The target was an R3H domain-containing protein from the Parcubacteria group.

Target sequence: MNNELFLKILKEFLAKMGYGEDLIISQKESADEKIFEIEVPEAKYLIGEKGSNLTSLEFLVKMICQKQNIDTRKIFIDINNYRKERIKLLKETARLAAQKAVLTKEIVVLPPMSAFDRKIIHTELTINPNIKTESEGFAEERRVIVRPNF

Starting binder: MTKEEAEKFLAEIFELLIEAMIAAPAPEIMDSLVIFTKYYKIFEEAGDGDVFDESAVKELEKIKKNLEEILAKR

Folding the sequences together gives this model.
Amino acid sequence: MNNELFLKILKEFLAKMGYGEDLIISQKESADEKIFEIEVPEAKYLIGEKGSNLTSLEFLVKMICQKQNIDTRKIFIDINNYRKERIKLLKETARLAAQKAVLTKEIVVLPPMSAFDRKIIHTELTINPNIKTESEGFAEERRVIVRPNF
Amino acid sequence: MTKEEAEKFLAEIFELLIEAMIAAPAPEIMDSLVIFTKYYKIFEEAGDGDVFDESAVKELEKIKKNLEEILAKR
């Protein structure tokens, strides 16, 4: 089964990182997606700056599975709820930026962030009629601009 | 670099990553893996035409060399 090979490869990689005895992995389904939730102490290295190590770990395991003709498009990893808490933080950031833009009648420029993070902000603010959002900048400097509608 | 050249370059690095995962502790390859993942996603999202400027090529060459050195020690 797709889940069994994915989990096996994930566990092997985590063991090579030194995580074996304190590791708890659970599975959750959300919509048509499966999420392997990893609970481990001292997760900072596994997560990395802005989740870069977590993203790369997920990508590598998926690519290894793809070489064995396993479909992993709907399988994901989270560590100590990092992605869940990141999304919550991004939604709050979006809401506060919109409030500021409306109150001041000036644009609000958010820090550069990944395409995934920018999508969370754009989506969160889609229903707000008082502002418009757009992404500006190139590559790693790309960021969201929150613009008031006068 | 052309899209075709970039695809071949990334394929070479991926094979080295797979071998290095078997041969070495994962912490030794993590930075290379992060850089590879970044550029693979840029490659996938790129349209037709050239990809990877000189800076990107230099980073990719650096991780390729690092992975080759790891494998040479086994």
């Amino acid at each position: 089964m797709n889940n069994e090979l994915f989990l096996k490869i994930l566990k092997e990689f985590l063991a090579k990182m030194g995580y074996g005895e304190d590791l708890i992995i659970s599975q959750k389904e959300s919509a048509d997606e499966k999420i392997f939730e990893i609970e481990v102490p001292e997760a900072k290295y596994l997560i990395g700056e802005k989740g870069s190590n977590l993203t790369s770990l997920e990508f590598l395991v998926k690519m290894i599975c793809q070489k064995q003709n396993i479909d992993t498009r709907k399988i994901f990893i989270d560590i100590n709820n990092y992605r869940k808490e990141r999304i919550k933080l991004l939604k709050e950031t979006a809401r506060l930026a919109a409030q500021k833009a409306v109150l001041t009648k000036e644009i609000v420029v958010l820090p550069p962030m990944s395409a995934f993070d920018r999508k969370i902000i754009h989506t969160e603010l889609t229903i707000n009629p008082n502002i418009k959002t757009e992404s500006e900048g190139f590559a790693e400097e790309r960021r969201v601009i929150v613009r008031p509608n006068f | 670099m052309t899209k075709e050249e970039a695809e071949k370059f990334l394929a070479e690095i991926f094979e080295l990553l797979i071998e290095a995962m078997i041969a070495a502790p994962a912490p030794e390859i993590m930075d290379s893996l992060v850089i590879f993942t970044k550029y693979y996603k840029i490659f996938e999202e790129a349209g037709d035409g050239d990809v990877f400027d000189e800076s990107a090529v230099k980073e990719l060459e650096k991780i390729k060399k690092n992975l080759e050195e790891i494998l040479a020690k086994r």

All structures were computed, and every verdict on binding is a prediction from a modelled interface, not a measurement.

## Positions 18 and 34

Swapping the binder's isoleucine 18 to leucine and valine 34 to phenylalanine made predicted binding much weaker. Ile18 had rested against target Ile64, and Val34 against target Ser52 and Asn53. A phenyl ring may have crowded that polar patch, but the variant could not be placed reliably, and either swap could have been responsible.

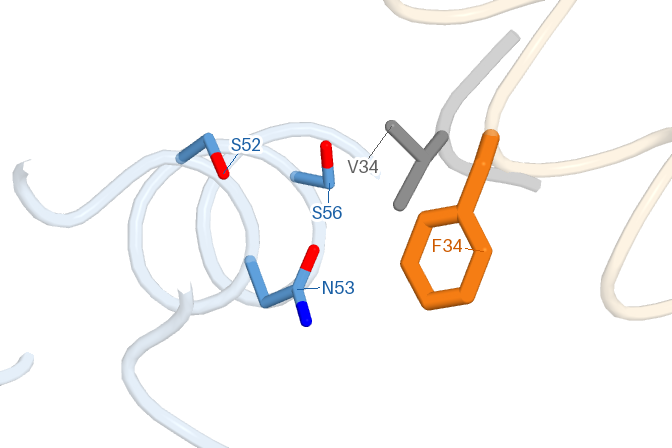
Valine 34 (gray) to phenylalanine (orange), beside target Ser52, Asn53 and Ser56 (blue). These views use one predicted model apiece and draw its polar contacts as dashes; the description keeps to bonds found in a majority of the models.

## Positions 33 and 36

Predicted binding was far weaker after changing leucine 33 to asparagine and phenylalanine 36 to histidine. Leu33 had covered target Ser56 and Leu60, while Phe36 met target Phe59 and Met63. No dependable binding mode emerged, plausibly because polar groups suit this largely greasy surface poorly.

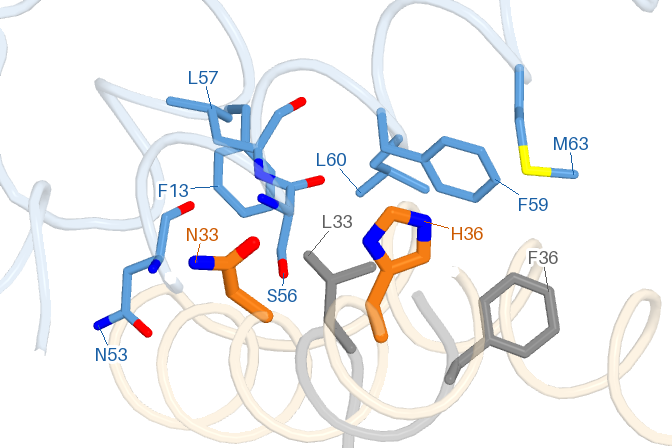
Leucine 33 to asparagine and phenylalanine 36 to histidine, overlaid on the earlier pose near target Ser56, Phe59, Leu60 and Met63.

## Positions 30 and 40

Methionine 30 to lysine with tyrosine 40 to histidine gave much weaker predicted binding. Met30 had touched target Phe13, Met17 and Asn53, and Tyr40 had lain against target Phe59 and Met63. Burying a charge or shrinking the ring could each be costly, though the variant's placement was too uncertain to tell.

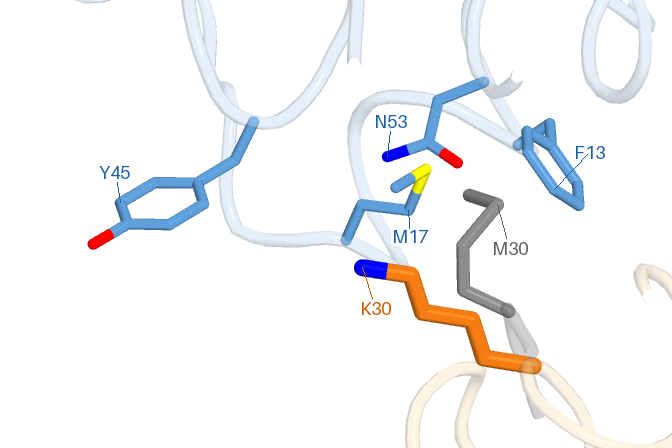
Methionine 30 to lysine, with target Phe13, Met17, Tyr45 and Asn53.

## Positions 25 and 34

With proline 25 to glutamate and valine 34 to threonine, predicted binding was weaker. Pro25 had only grazed target Lys16, while Val34 sat on target Ser52 and Asn53. A looser loop or a hydroxyl in place of a methyl might have mattered, but there was no trustworthy complex to inspect.

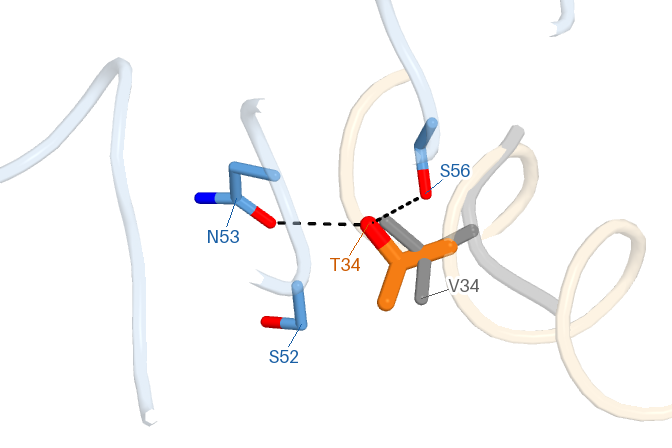
Valine 34 to threonine, near target Ser52, Asn53 and Ser56.

## Positions 11 and 14

Alanine 11 to glycine with phenylalanine 14 to tyrosine gave stronger predicted binding, and this variant replaced the starting binder as the template for further swaps. Position 11 made no lasting contact either way. Tyr14 kept the old ring's contacts with target Met63 and Lys67 and added Leu60 and Ile64, suggesting a fuller fit. Elsewhere, binder Lys41 reached target Phe59, while binder Glu15 lost its salt bridge to target Lys67.

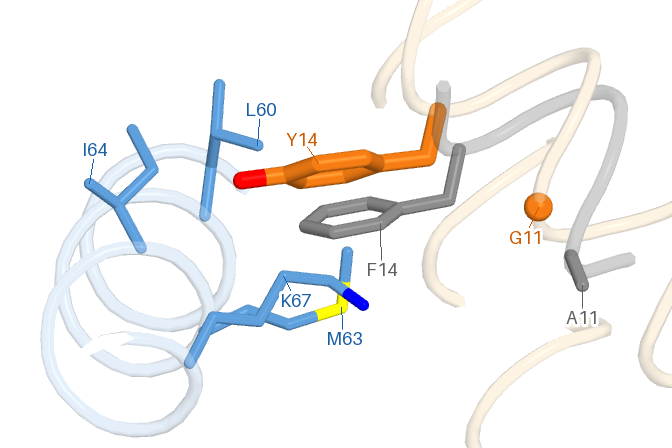
Phenylalanine 14 to tyrosine and alanine 11 to glycine, with target Leu60, Met63, Ile64 and Lys67.

## Positions 24 and 26

Changing alanine 24 to glycine and alanine 26 to isoleucine made predicted binding stronger, and both swaps entered the template. Gly24 brushed target Lys16, where alanine had made no consistent contact. Position 26 exchanged packing against target Met17 for a backbone hydrogen bond to target Tyr45. Either swap may have helped reseat the loop and the start of the second helix.

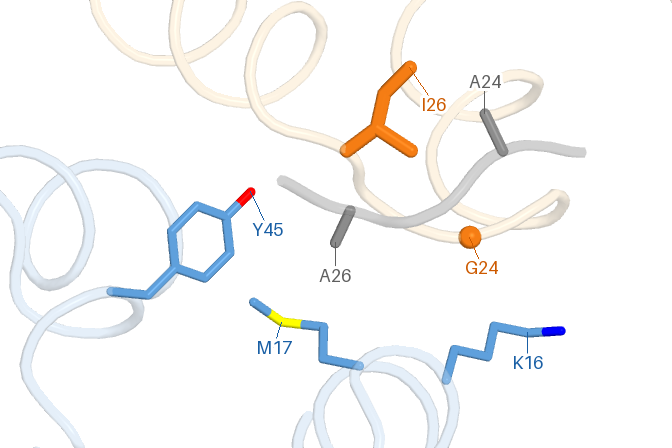
Alanine 26 to isoleucine and alanine 24 to glycine, with target Lys16, Met17 and Tyr45.

## Position 36

Phenylalanine 36 to methionine, on its own, left predicted binding much weaker. The ring had leaned on target Met63, whereas methionine found no steady partner. The binder shifted, losing Tyr14's contact with target Lys67 and the backbone hydrogen bonds from Ile22 to target Lys16 and Ile26 to target Tyr45. The rigid ring probably braced the wider interface.

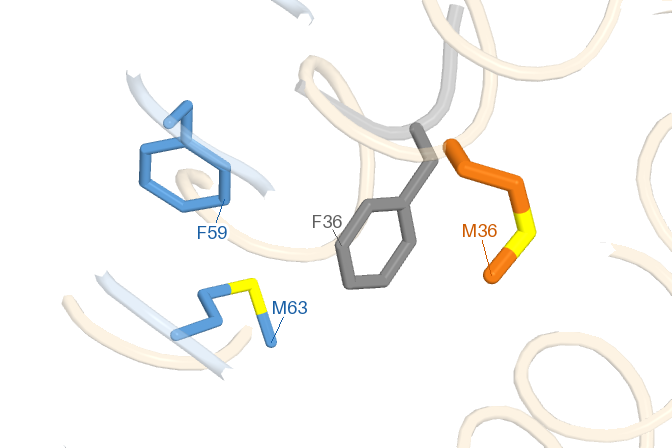
Phenylalanine 36 to methionine, beside target Phe59 and Met63.

## Positions 36 and 37

Predicted binding was weaker with phenylalanine 36 to tyrosine and threonine 37 to glutamine. The ring moved from target Met63 to Phe59, and binder Lys41 lost its contact with Phe59. Gln37 preserved threonine's hydrogen bond to target Ser56 and its contact with Phe59, but no longer nestled against the serine. Retaining the bond apparently did not compensate for the altered packing.

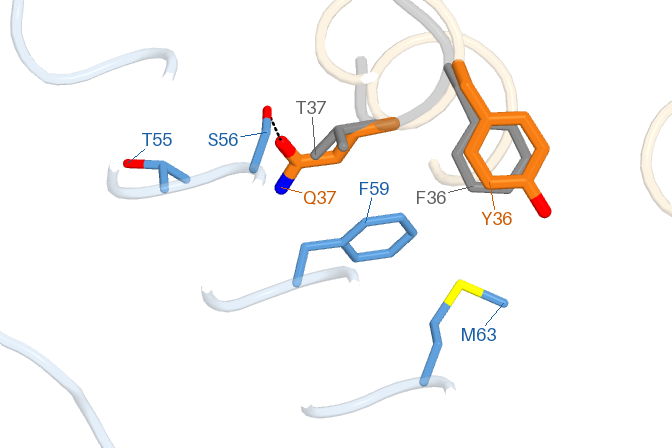
Threonine 37 to glutamine and phenylalanine 36 to tyrosine, with target Thr55, Ser56, Phe59 and Met63.

## Positions 22 and 37

The variant combining isoleucine 22 to tyrosine and threonine 37 to asparagine had far weaker predicted binding. In the template, Ile22 made a backbone hydrogen bond to target Lys16, and Thr37 engaged target Ser56 and Phe59. Asparagine lacks threonine's methyl and tyrosine adds bulk to the loop, but without a reliable structure the cause remained open.

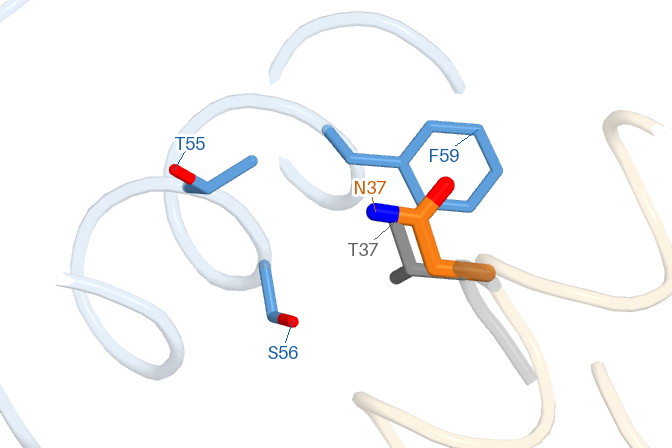
Threonine 37 to asparagine, near target Thr55, Ser56 and Phe59.

## Position 14

Enlarging tyrosine 14 to tryptophan made predicted binding weaker. The indole still covered target Leu60, Met63 and Ile64 but missed Lys67. Binder Ile18 came off target Leu60, and target Phe59 gained binder Phe36 while losing Lys41. The larger ring seems to have disturbed its neighbours' fit.

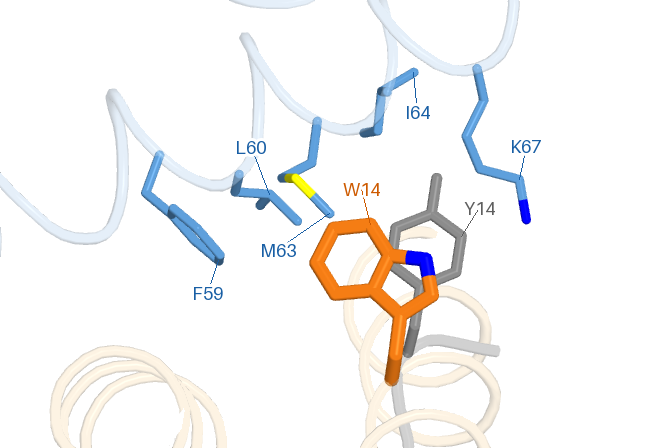
Tyrosine 14 to tryptophan, with target Phe59, Leu60, Met63, Ile64 and Lys67.

## Positions 25 and 33

After proline 25 to glutamine and leucine 33 to asparagine, predicted binding was much weaker. Gln25 gave up the packing that proline made in this template against target Lys16 and Met17. Asn33 still touched target Leu60 and hydrogen-bonded to Ser56, including its backbone, but the binder moved. Its Tyr14 and Ile18 left Leu60, and Ile22 lost its bond to Lys16. New contacts from binder Leu17 and Ile18 to target Met63, and Glu15's restored salt bridge to target Lys67, appeared insufficient to compensate.

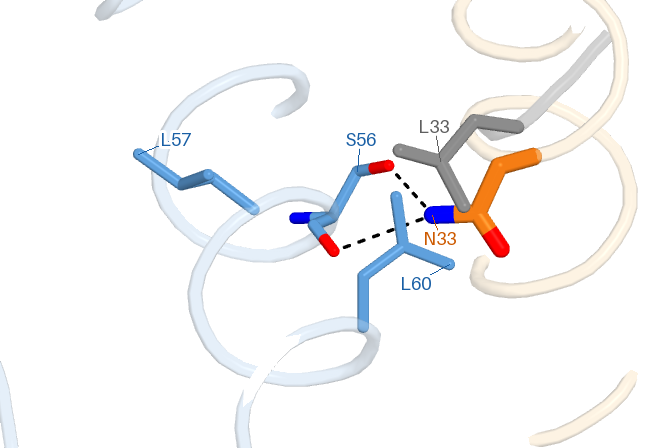
Leucine 33 to asparagine, beside target Ser56, Leu57 and Leu60.

## Position 14 revisited

Reverting tyrosine 14 to phenylalanine gave weaker predicted binding. The ring kept target Leu60, Met63 and Lys67 but lost Ile64, and binder Ile26 lost its bond to target Tyr45. This isolated a benefit from the hydroxyl, perhaps through positioning the ring, since no hydrogen bond from it to the target was seen.

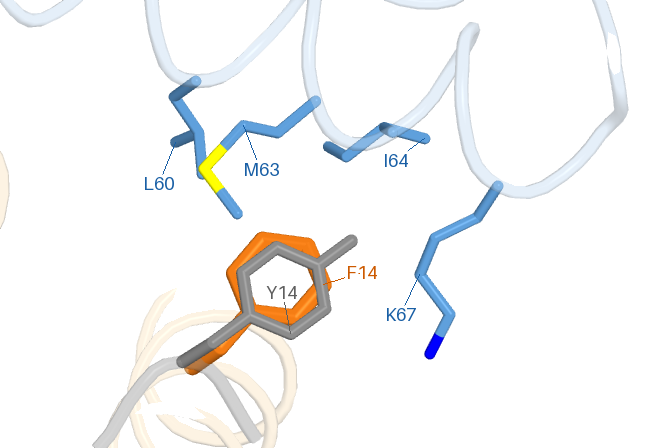
Tyrosine 14 to phenylalanine, with target Leu60, Met63, Ile64 and Lys67.

## Positions 37 and 40

Threonine 37 to histidine with tyrosine 40 to valine left predicted binding about the same, so the template stood. His37 kept threonine's interactions with target Ser56 and Phe59 and added Thr55. Val40 held Phe59 but not target Met63. Binder Phe36 switched from Met63 to Phe59, which binder Lys41 released. Gains and losses may have cancelled.

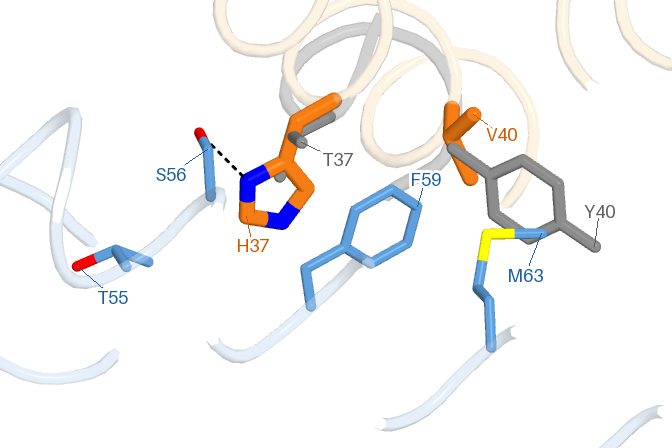
Threonine 37 to histidine and tyrosine 40 to valine, with target Thr55, Ser56, Phe59 and Met63.

## Position 22

Isoleucine 22 to glycine made predicted binding stronger and was carried into the template. The backbone hydrogen bond to target Lys16 dwindled to a glancing contact, and binder Ile26 lost its bond to target Tyr45, but binder Met21 gained packing against target Met17. A more flexible loop may have let the methionine settle, outweighing both bonds.

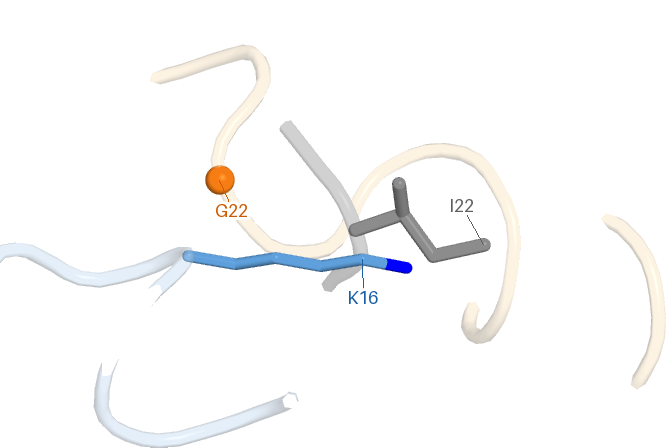
Isoleucine 22 to glycine near target Lys16, with the old binder overlaid on the new pose.

## Positions 14 and 18

Predicted binding became far weaker with tyrosine 14 to asparagine and isoleucine 18 to alanine. Of tyrosine's partners, Asn14 retained only target Met63. Ala18 made a backbone hydrogen bond to target Lys16 but abandoned Leu60 and Ile64. Together the smaller side chains probably left this hydrophobic patch poorly covered.

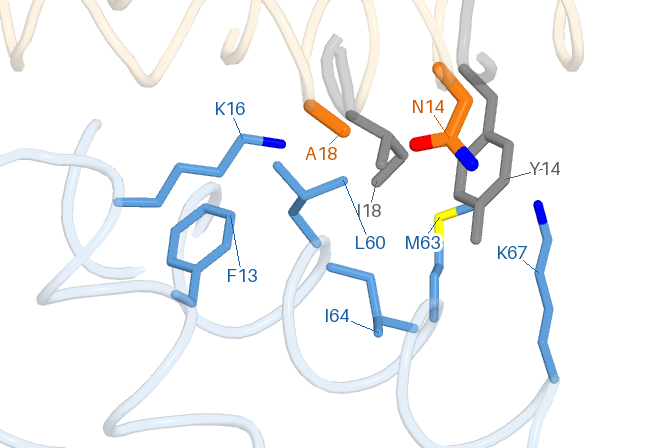
Tyrosine 14 to asparagine and isoleucine 18 to alanine, with target Lys16, Leu60, Met63, Ile64 and Lys67.

## Positions 27 and 44

With proline 27 to tryptophan and glutamate 44 to leucine, predicted binding was essentially unchanged, and neither swap was kept. Trp27 lay against target Tyr45 as proline had, and Leu44, like glutamate, merely skimmed target Phe59. The added hydrophobic surface found no new partners.

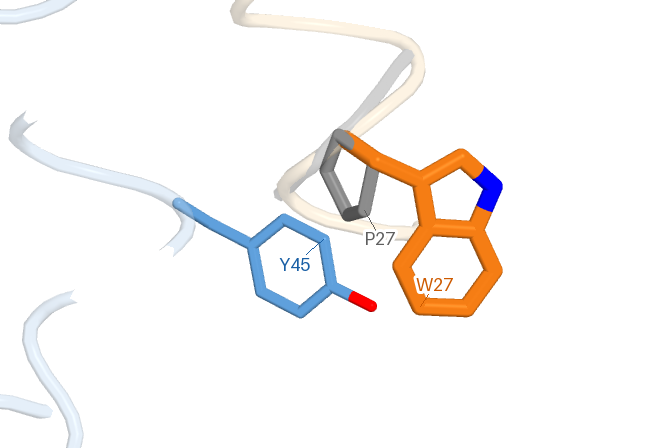
Proline 27 to tryptophan, beside target Tyr45.

## What the predictions favor

The best design, with much stronger predicted binding than the start, carried alanine 11 to glycine, phenylalanine 14 to tyrosine, isoleucine 22 to glycine, alanine 24 to glycine and alanine 26 to isoleucine.

Final binder: MTKEEAEKFLGEIYELLIEAMGAGPIPEIMDSLVIFTKYYKIFEEAGDGDVFDESAVKELEKIKKNLEEILAKR

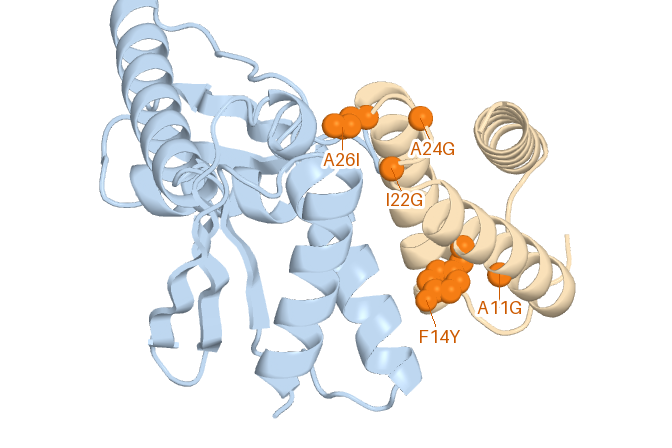
The final complex, with the target pale blue, the binder pale orange and the changed side chains as orange spheres.

The predictions favored hydrophobic cover over the target helix bearing Phe59, Leu60, Met63 and Ile64. The binder supplied it through aromatic Tyr14, Phe36 and Tyr40 and aliphatic Ile18 and Leu33. Single swaps supported tyrosine over phenylalanine or tryptophan at 14, and phenylalanine over methionine at 36. Position 37 appeared to suit a side chain fitting against both target Ser56 and Phe59: threonine, or histidine when paired with valine at 40.

Further along, binder Met21 covered target Phe13 and Met17, apparently helped by glycine at 22. Binder Ile26 met target Met17, Tyr19 and Tyr45, the last shared with binder Pro27. Binder Met30 and Val34 lay against target Asn53, and binder Lys38, never varied, formed a salt bridge with target Glu140.

The predictions disfavored variants that shrank the 14 and 18 pair, put polar residues at 30 or 33, or placed a bulky ring at 34, although these lessons came from paired swaps. Above all, they favored preserving snug nonpolar packing over trading it for extra hydrogen bonds.